How does a binder grip a surface where greasy side chains sit among charges and exposed backbone? It must cover the nonpolar patches without leaving polar groups stranded. That is the problem posed by this SH3b domain-containing protein from Lactobacillus psittaci, whose site runs from a loop bearing Val36, Pro38 and Tyr39, across strand residues Trp43 and Lys44, to Lys57 and Thr60.

Target sequence: MPRFDISVNEILKVTNKQGLKVYSSPNGDGKLTGQVLPYGSSWKVSRELNNGYLWLKVGTNQWIIGYENELNK

Starting nanobody: QVQLVETGGGLVQAGGSLRLSCAASGRSLSDFAIAWFRQAPGTEREFVALIVTEDDATYADSVKGRFVISRDNDKNMAYLQMNSLKSEDTAIYYCGAWTVEYDPDRGEYNFNNYWGQGTQVTVSS

The two are predicted to dock like this:
């Protein structure tokens, strides 16, 4: 499976009604930061990374899992 | 930095109303999107409402039509008017504030968010 890691300039709209949990890293050592992105909010995405899951970077050490934004609509 | 303090919680009978306030200090709330979350014992913190601008608000389905979020940037305050309260609305209510900030060392934006200490709302039957 091809991996990729690209710079982007996209907008993430939070469509998960429970909000999006924020992770410190897309790697295996990443942890939940305890932050949440609220439902209805919008965030700039600077990187997309696929390592088996699609990860979106919203800040330094601030990542979300793209699939989670498809849940709880 | 911003500091947030919630007030207005208390004990109320089902069907009653309460108005929660979120007072900000240290920085203007006009820089922030403001949200209310709530947490009942044994549960995760749950989204209630978000206000980005005075005319741009989003609500959880469970509170639509009963709760109204608002802000008064001149007073550095945000509010949650809670009407037609139900026992399932019993929780600690938290005010949160979100903003983006530029990180010059990395040449990128990131976000910061801040929470108040919470205020208890108890709805009796």
């Amino acid at each position: 499976m091809p991996r990729f890691d690209i710079s982007v300039n996209e907008i993430l709209k939070v469509t998960n009604k429970q909000g999006l949990k924020v992770y410190s890293s897309p790697n295996g050592d990443g942890k939940l930061t305890g932050q949440v992105l609220p439902y209805g909010s919008s965030w700039k995405v600077s990187r997309e990374l696929n390592n088996g899951y699609l990860w979106l970077k919203v800040g330094t050490n601030q990542w979300i899992i793209g699939y989670e934004n498809e849940l709880n609509k | 930095q911003v500091q947030l303090v919630e007030t207005g919680g208390g004990l109320v009978q089902a069907g009653g109303s309460l108005r929660l306030s979120c007072a900000a200090s240290g920085r203007s709330l006009s820089d922030f999107a403001i949200a209310w979350f709530r947490q009942a014992p044994g549960t995760e913190r749950e989204f209630v409402a978000l206000i980005v601008t005075e005319d741009d608000a989003t609500y959880a389905d469970s509170v639509k039509g009963r709760f109204v979020i608002s802000r008064d940037n001149d007073k550095n305050m945000a509010y949650l008017q809670m009407n037609s309260l139900k026992s399932e609305d019993t929780a600690i209510y938290y005010c949160g504030a979100w903003t983006v900030e530029y990180d010059p060392d990395r040449g990128e934006y990131n976000f910061n968010n801040y929470w108040g200490q919470g205020t208890q709302v108890t709805v009796s039957s």

Numbering is sequential along each chain, not an antibody scheme. All structures here are predicted, and every outcome is computed from them rather than measured.

Initially, the nanobody's framework residues Phe37 and Phe47 flank the target's Pro38, while CDR3 covers the target's Trp43 and reaches Thr60. Binder Asp61 and Glu108 form salt bridges with target Lys17 and Lys57, respectively. Each candidate is compared with its parent, the best design so far.

The first candidate, A33Y with V100Q, ranks far better. In CDR1, Ala33 has no steady contact, whereas tyrosine lies against the target's Ser41 and Trp43 and hydrogen-bonds to its Ser42 backbone. In CDR3, glutamine keeps valine's contact with target Trp43 and adds hydrogen bonds to the Lys44 and Val58 backbone. Both plausibly help by satisfying exposed backbone, and the pair becomes the parent.

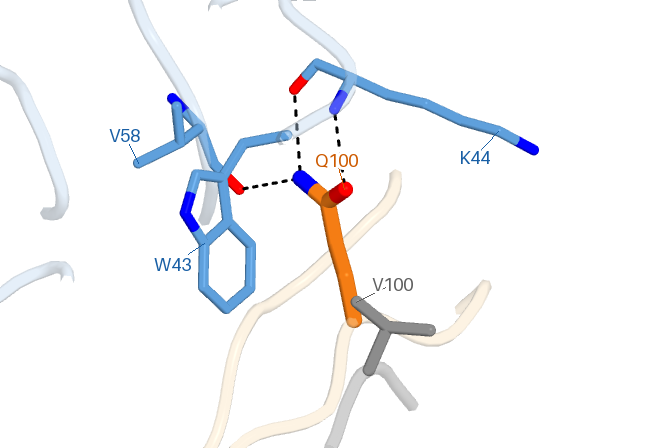
V100Q, with the old side chain in gray, the new one in orange, and target Trp43, Lys44 and Val58 in blue. Dashes in these pictures mark polar contacts in a single prediction; the description keeps to bonds found in a majority of the models.

With Q100Y and Y109E, computed binding goes down sharply. Tyr100 still bonds to the target's Lys44 backbone but misses Val58. Glu109, despite its complementary charge, only grazes Lys44, which the tyrosine both touched and hydrogen-bonded. Either loss could be responsible.

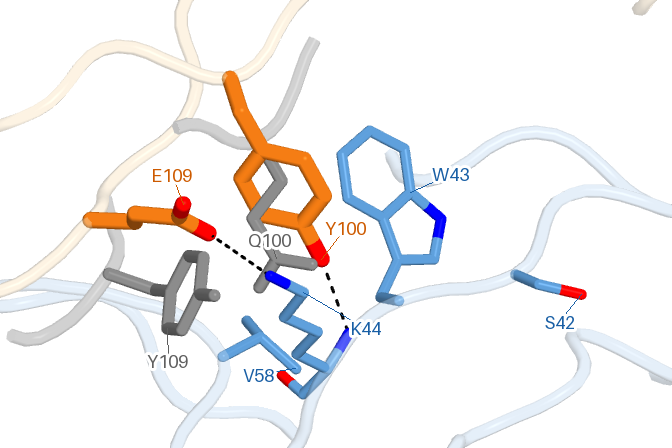
Q100Y and Y109E near target Ser42, Trp43, Lys44 and Val58.

R106Y leaves the ranking about the same, and the parent stays. Either CDR3 side chain rests against the target's Thr60, suggesting that the positive charge matters little here.

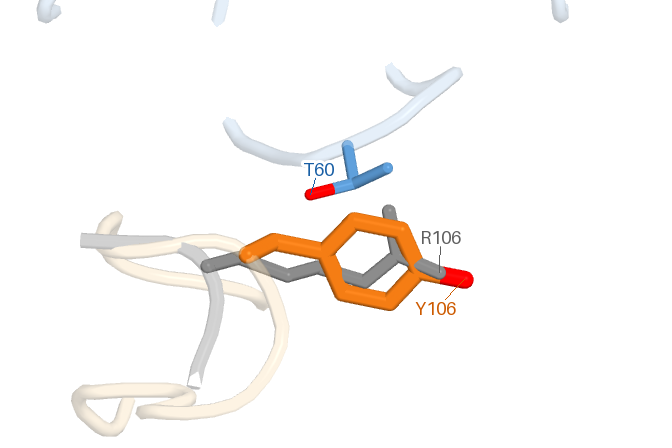
R106Y beside target Thr60.

Together, Y33L, T58A, N110L and N113S are expected to hurt. Leu33 keeps tyrosine's packing but has no hydroxyl, and the bond to the target's Ser42 backbone disappears. In CDR2, Ala58 loses touch with target Gly40, while Leu110 gives up a bond to the Thr60 backbone. Ser113 preserves the bond to target Gln35.

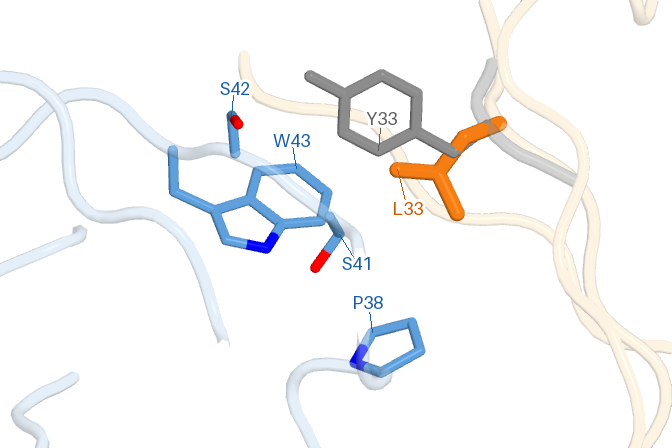
Y33L among target Pro38, Ser41, Ser42 and Trp43.

W98F ranks better and is carried forward. This CDR3 ring still lies against the target's Pro38 and Trp43, but tryptophan's hydrogen bond to the Val36 backbone is gone. Binder Asn110 gains a bond to target Thr60, while binder Phe111 sheds some packing. The smaller ring may fit more comfortably, though the contacts do not clearly explain the gain.

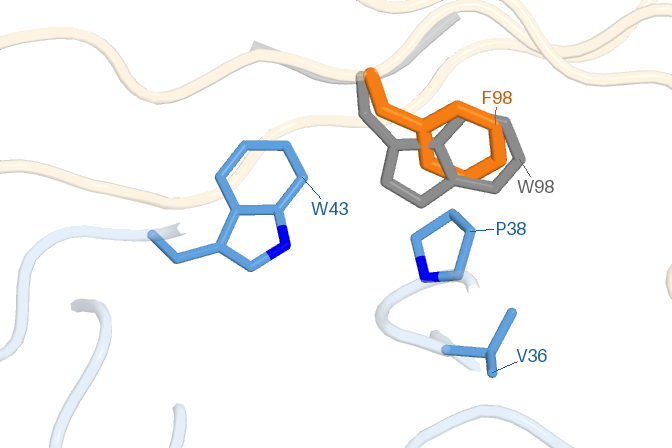
W98F near target Val36, Pro38 and Trp43.

The combination L50Y, F98I, R106H and E108D is predicted to destabilize the complex greatly. Locally, little seems amiss: Tyr50 in CDR2 adds the target's Pro38, Ile98 and His106 keep their predecessors' neighbors, and Asp108 still pairs with Lys57. However, binder Tyr33, Asn110 and position 108 lose hydrogen bonds to target Ser42 or Thr60, so the damage may be spread out.

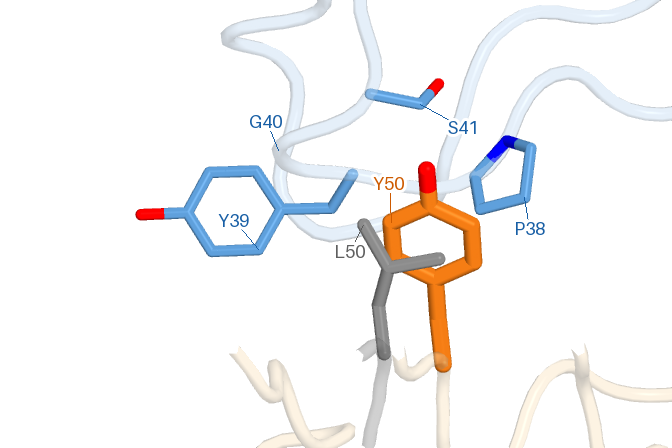
L50Y beside target Pro38, Tyr39, Gly40 and Ser41.

Pairing F111A with N113Q leaves computed binding essentially level, so neither is adopted. Alanine gives up the ring's packing against the target's Gln35 and Leu37, but still touches Trp43 and bonds through its backbone to Gln62 and now Gln35. Gln113 trades a bond to target Gln35 for one to the Val36 backbone, which may compensate for the missing ring.

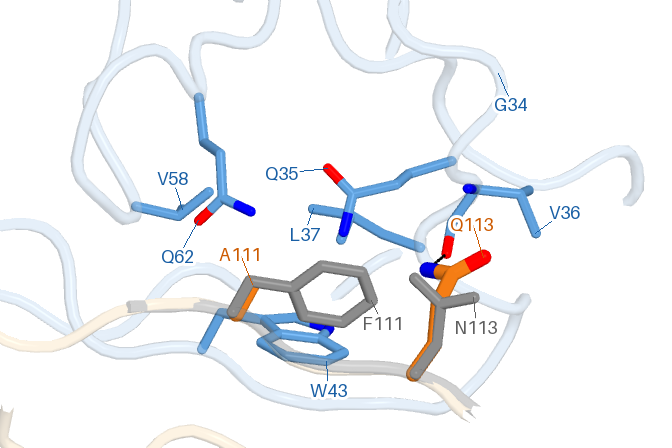
F111A and N113Q near target Gln35, Val36, Leu37, Trp43 and Gln62.

F111N on its own ranks worse. Asparagine makes the same backbone bonds as alanine, but loses all of phenylalanine's packing, including that with the target's Trp43. A polar amide seems a poor match for this greasy patch.

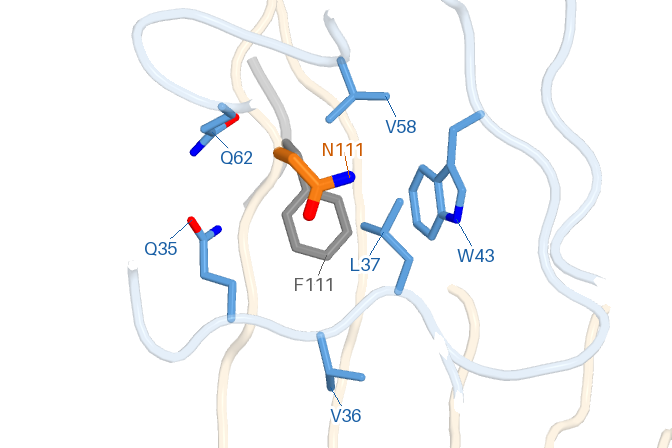
F111N near target Gln35, Leu37, Trp43 and Gln62.

For L50W with N110P, computed binding goes down steeply. The prediction cannot place this nanobody reliably, so there are no new contacts to interpret. Tryptophan might crowd the target's Gly40 and Ser41, where leucine sat, and proline cannot reproduce asparagine's hydrogen bonds to Thr60.

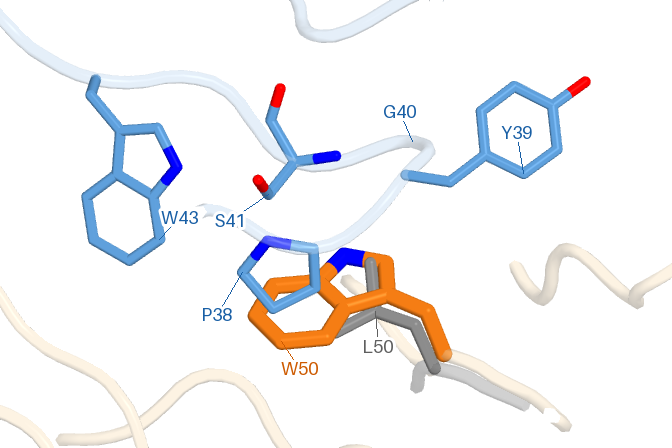
L50W with target Pro38, Gly40, Ser41 and Trp43.

F111R is expected to hurt badly. Again no dependable binding arrangement emerges, this time from a lone substitution. A likely reason is the cost of putting a long, charged side chain where phenylalanine meets the target's Leu37 and Trp43.

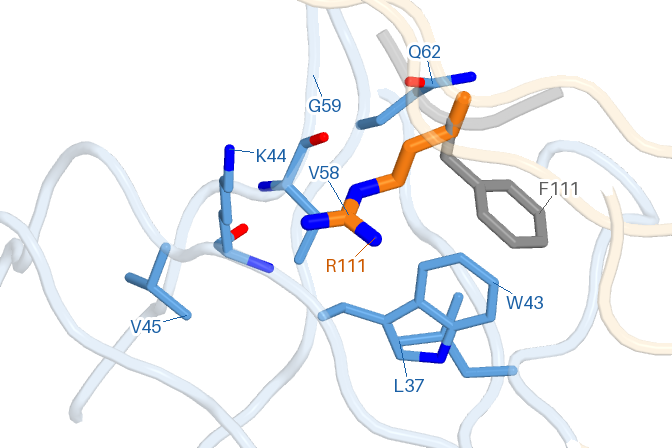
F111R, laid onto the parent's pose, near target Leu37, Trp43, Val58 and Gln62.

N110D makes no real difference to the ranking and is set aside. Aspartate keeps a hydrogen bond to the target's Thr60 but loses the one to its backbone. Binder Arg106 and the Tyr109 backbone gain bonds to that same threonine, perhaps evening the trade.

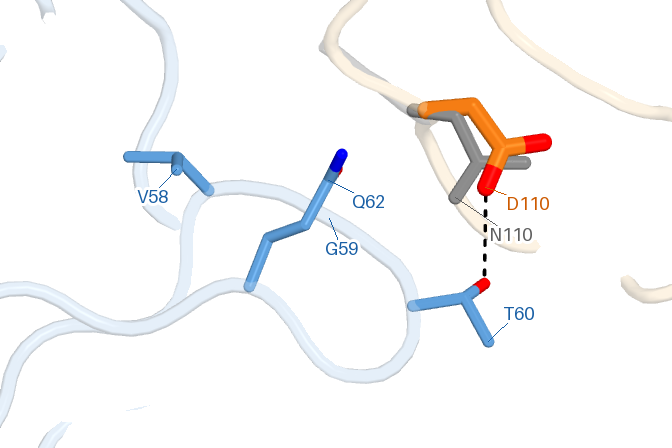
N110D beside target Gly59, Thr60 and Gln62.

A candidate carrying L50R, T58M, F98P and F111Y ranks far worse. Arg50 bonds to the target's Gly40 backbone but leaves Ser41, Met58 and Pro98 retain the old neighbors, and Tyr111 adds a bond to the Val36 backbone. Binder Asn113 loses its bond to target Gln35. These shifts hardly explain the drop, though proline may distort CDR3.

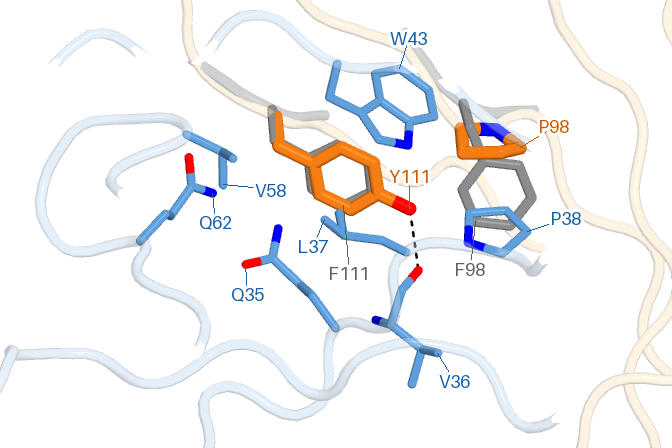
F111Y and F98P near target Val36, Leu37, Pro38 and Trp43.

Combining L50V, N110T, F111Y and N113P is predicted to destabilize the complex severely. The shorter Val50 no longer reaches the target's Ser41, Thr110 loses the bond to the Thr60 backbone, and Pro113 touches Gln35 without bonding to it. Tyr111 again bonds to the target's Val36 backbone, but its own effect cannot be separated from the rest.

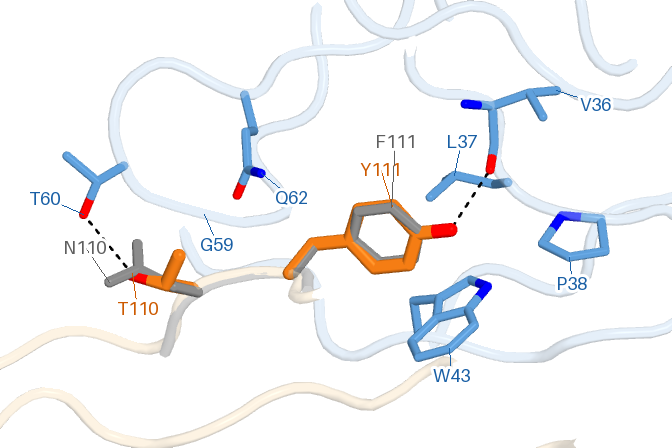
F111Y and N110T near target Val36, Trp43, Thr60 and Gln62.

With L50I, R106L, Y109F and N110S, computed binding holds roughly steady and the parent remains. Ile50 extends leucine's contacts to the target's Pro38, Leu106 still meets Thr60, and Phe109 still lies along Lys44. Ser110 abandons the bonds to target Thr60, although the Phe109 backbone picks one up. Gains and losses may cancel.

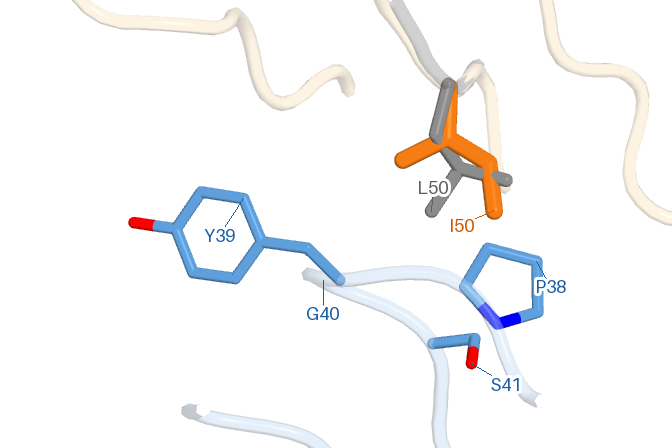
L50I beside target Pro38, Tyr39, Gly40 and Ser41.

T99I ranks about level with the parent and is not kept. Threonine and isoleucine alike only brush the target's Trp43, consistent with a CDR3 position at the margin of the interface.

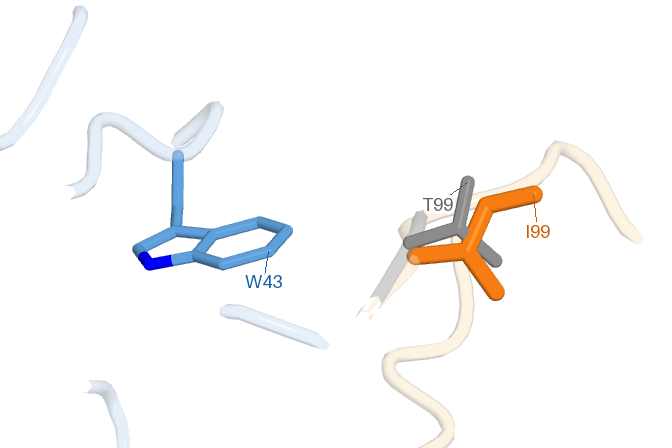
T99I near target Trp43.

The set L50I, T99I, N110D and N113Q is expected to help, and it becomes the parent. Ile50 adds the target's Pro38, while Ile99 stays peripheral. Asp110 bonds to target Thr60, joined by binder Arg106 and the Tyr109 backbone. Gln113 lies along target Gln35 and reaches the Val36 backbone. Each substitution has appeared in a neutral candidate, so small benefits may be adding up, and none can claim the credit alone.

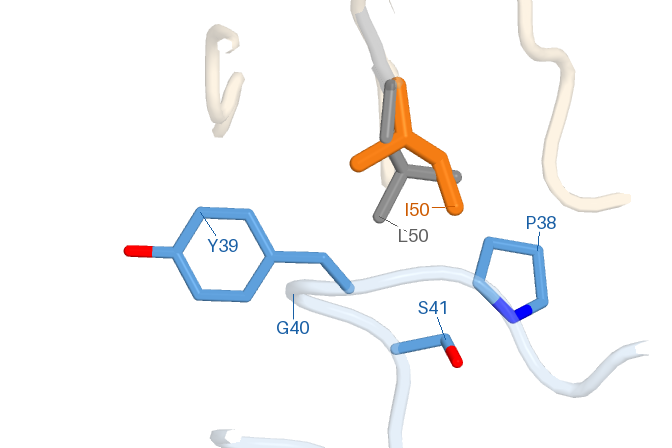
L50I alongside target Pro38, Gly40 and Ser41.

Under F98M, R106L, D110L and Q113T, computed binding goes down heavily. Met98 keeps phenylalanine's contacts with the target's Pro38 and Trp43, but neither leucine side chain can hydrogen-bond to Thr60, and Thr113 falls short of the Val36 backbone. Since Leu106 also appeared in a neutral candidate, the combined loss of polar contacts is a likelier cause than that substitution alone.

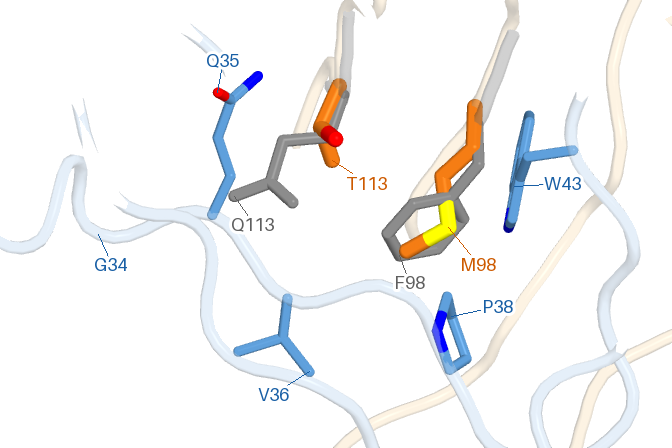
F98M and Q113T near target Gln35, Val36, Pro38 and Trp43.

The best design overall carries A33Y, L50I, W98F, T99I, V100Q, N110D and N113Q. It ranks far better than the starting nanobody, and its interface is predicted with confidence.

Final sequence: QVQLVETGGGLVQAGGSLRLSCAASGRSLSDFYIAWFRQAPGTEREFVAIIVTEDDATYADSVKGRFVISRDNDKNMAYLQMNSLKSEDTAIYYCGAFIQEYDPDRGEYDFNQYWGQGTQVTVSS

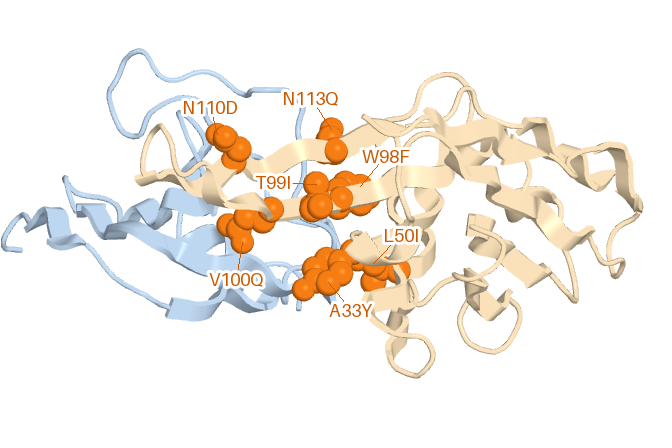
The final complex, with the target in pale blue, the binder in pale orange and side chains that differ from the start as orange spheres.

For this target, the predictions favor nonpolar cover over Pro38 and Trp43, ringed by hydrogen bonds. The binder's Phe37, Phe47, Ile50 and Phe98 supply that cover, with phenylalanine preferred to tryptophan at 98, and Phe111 extends it to the target's Leu37. Binder positions 33 and 100 are best served by side chains that both pack and reach target backbone, as tyrosine and glutamine do jointly in the largest gain. Asp110 and Gln113 provide polar partners for the target's Thr60 and Val36 backbone, and the acidic Asp61 and Glu108 meet its lysines. Binder positions 99 and 106 look more forgiving.

The clearest things to avoid are asparagine and arginine at binder position 111. More tentatively, because they arrive only in combinations, the predictions disfavor bulky residues at 50, prolines in CDR3, and substitutions that strip hydrogen bonds from the target's Ser42, Val58 or Thr60 without replacing them.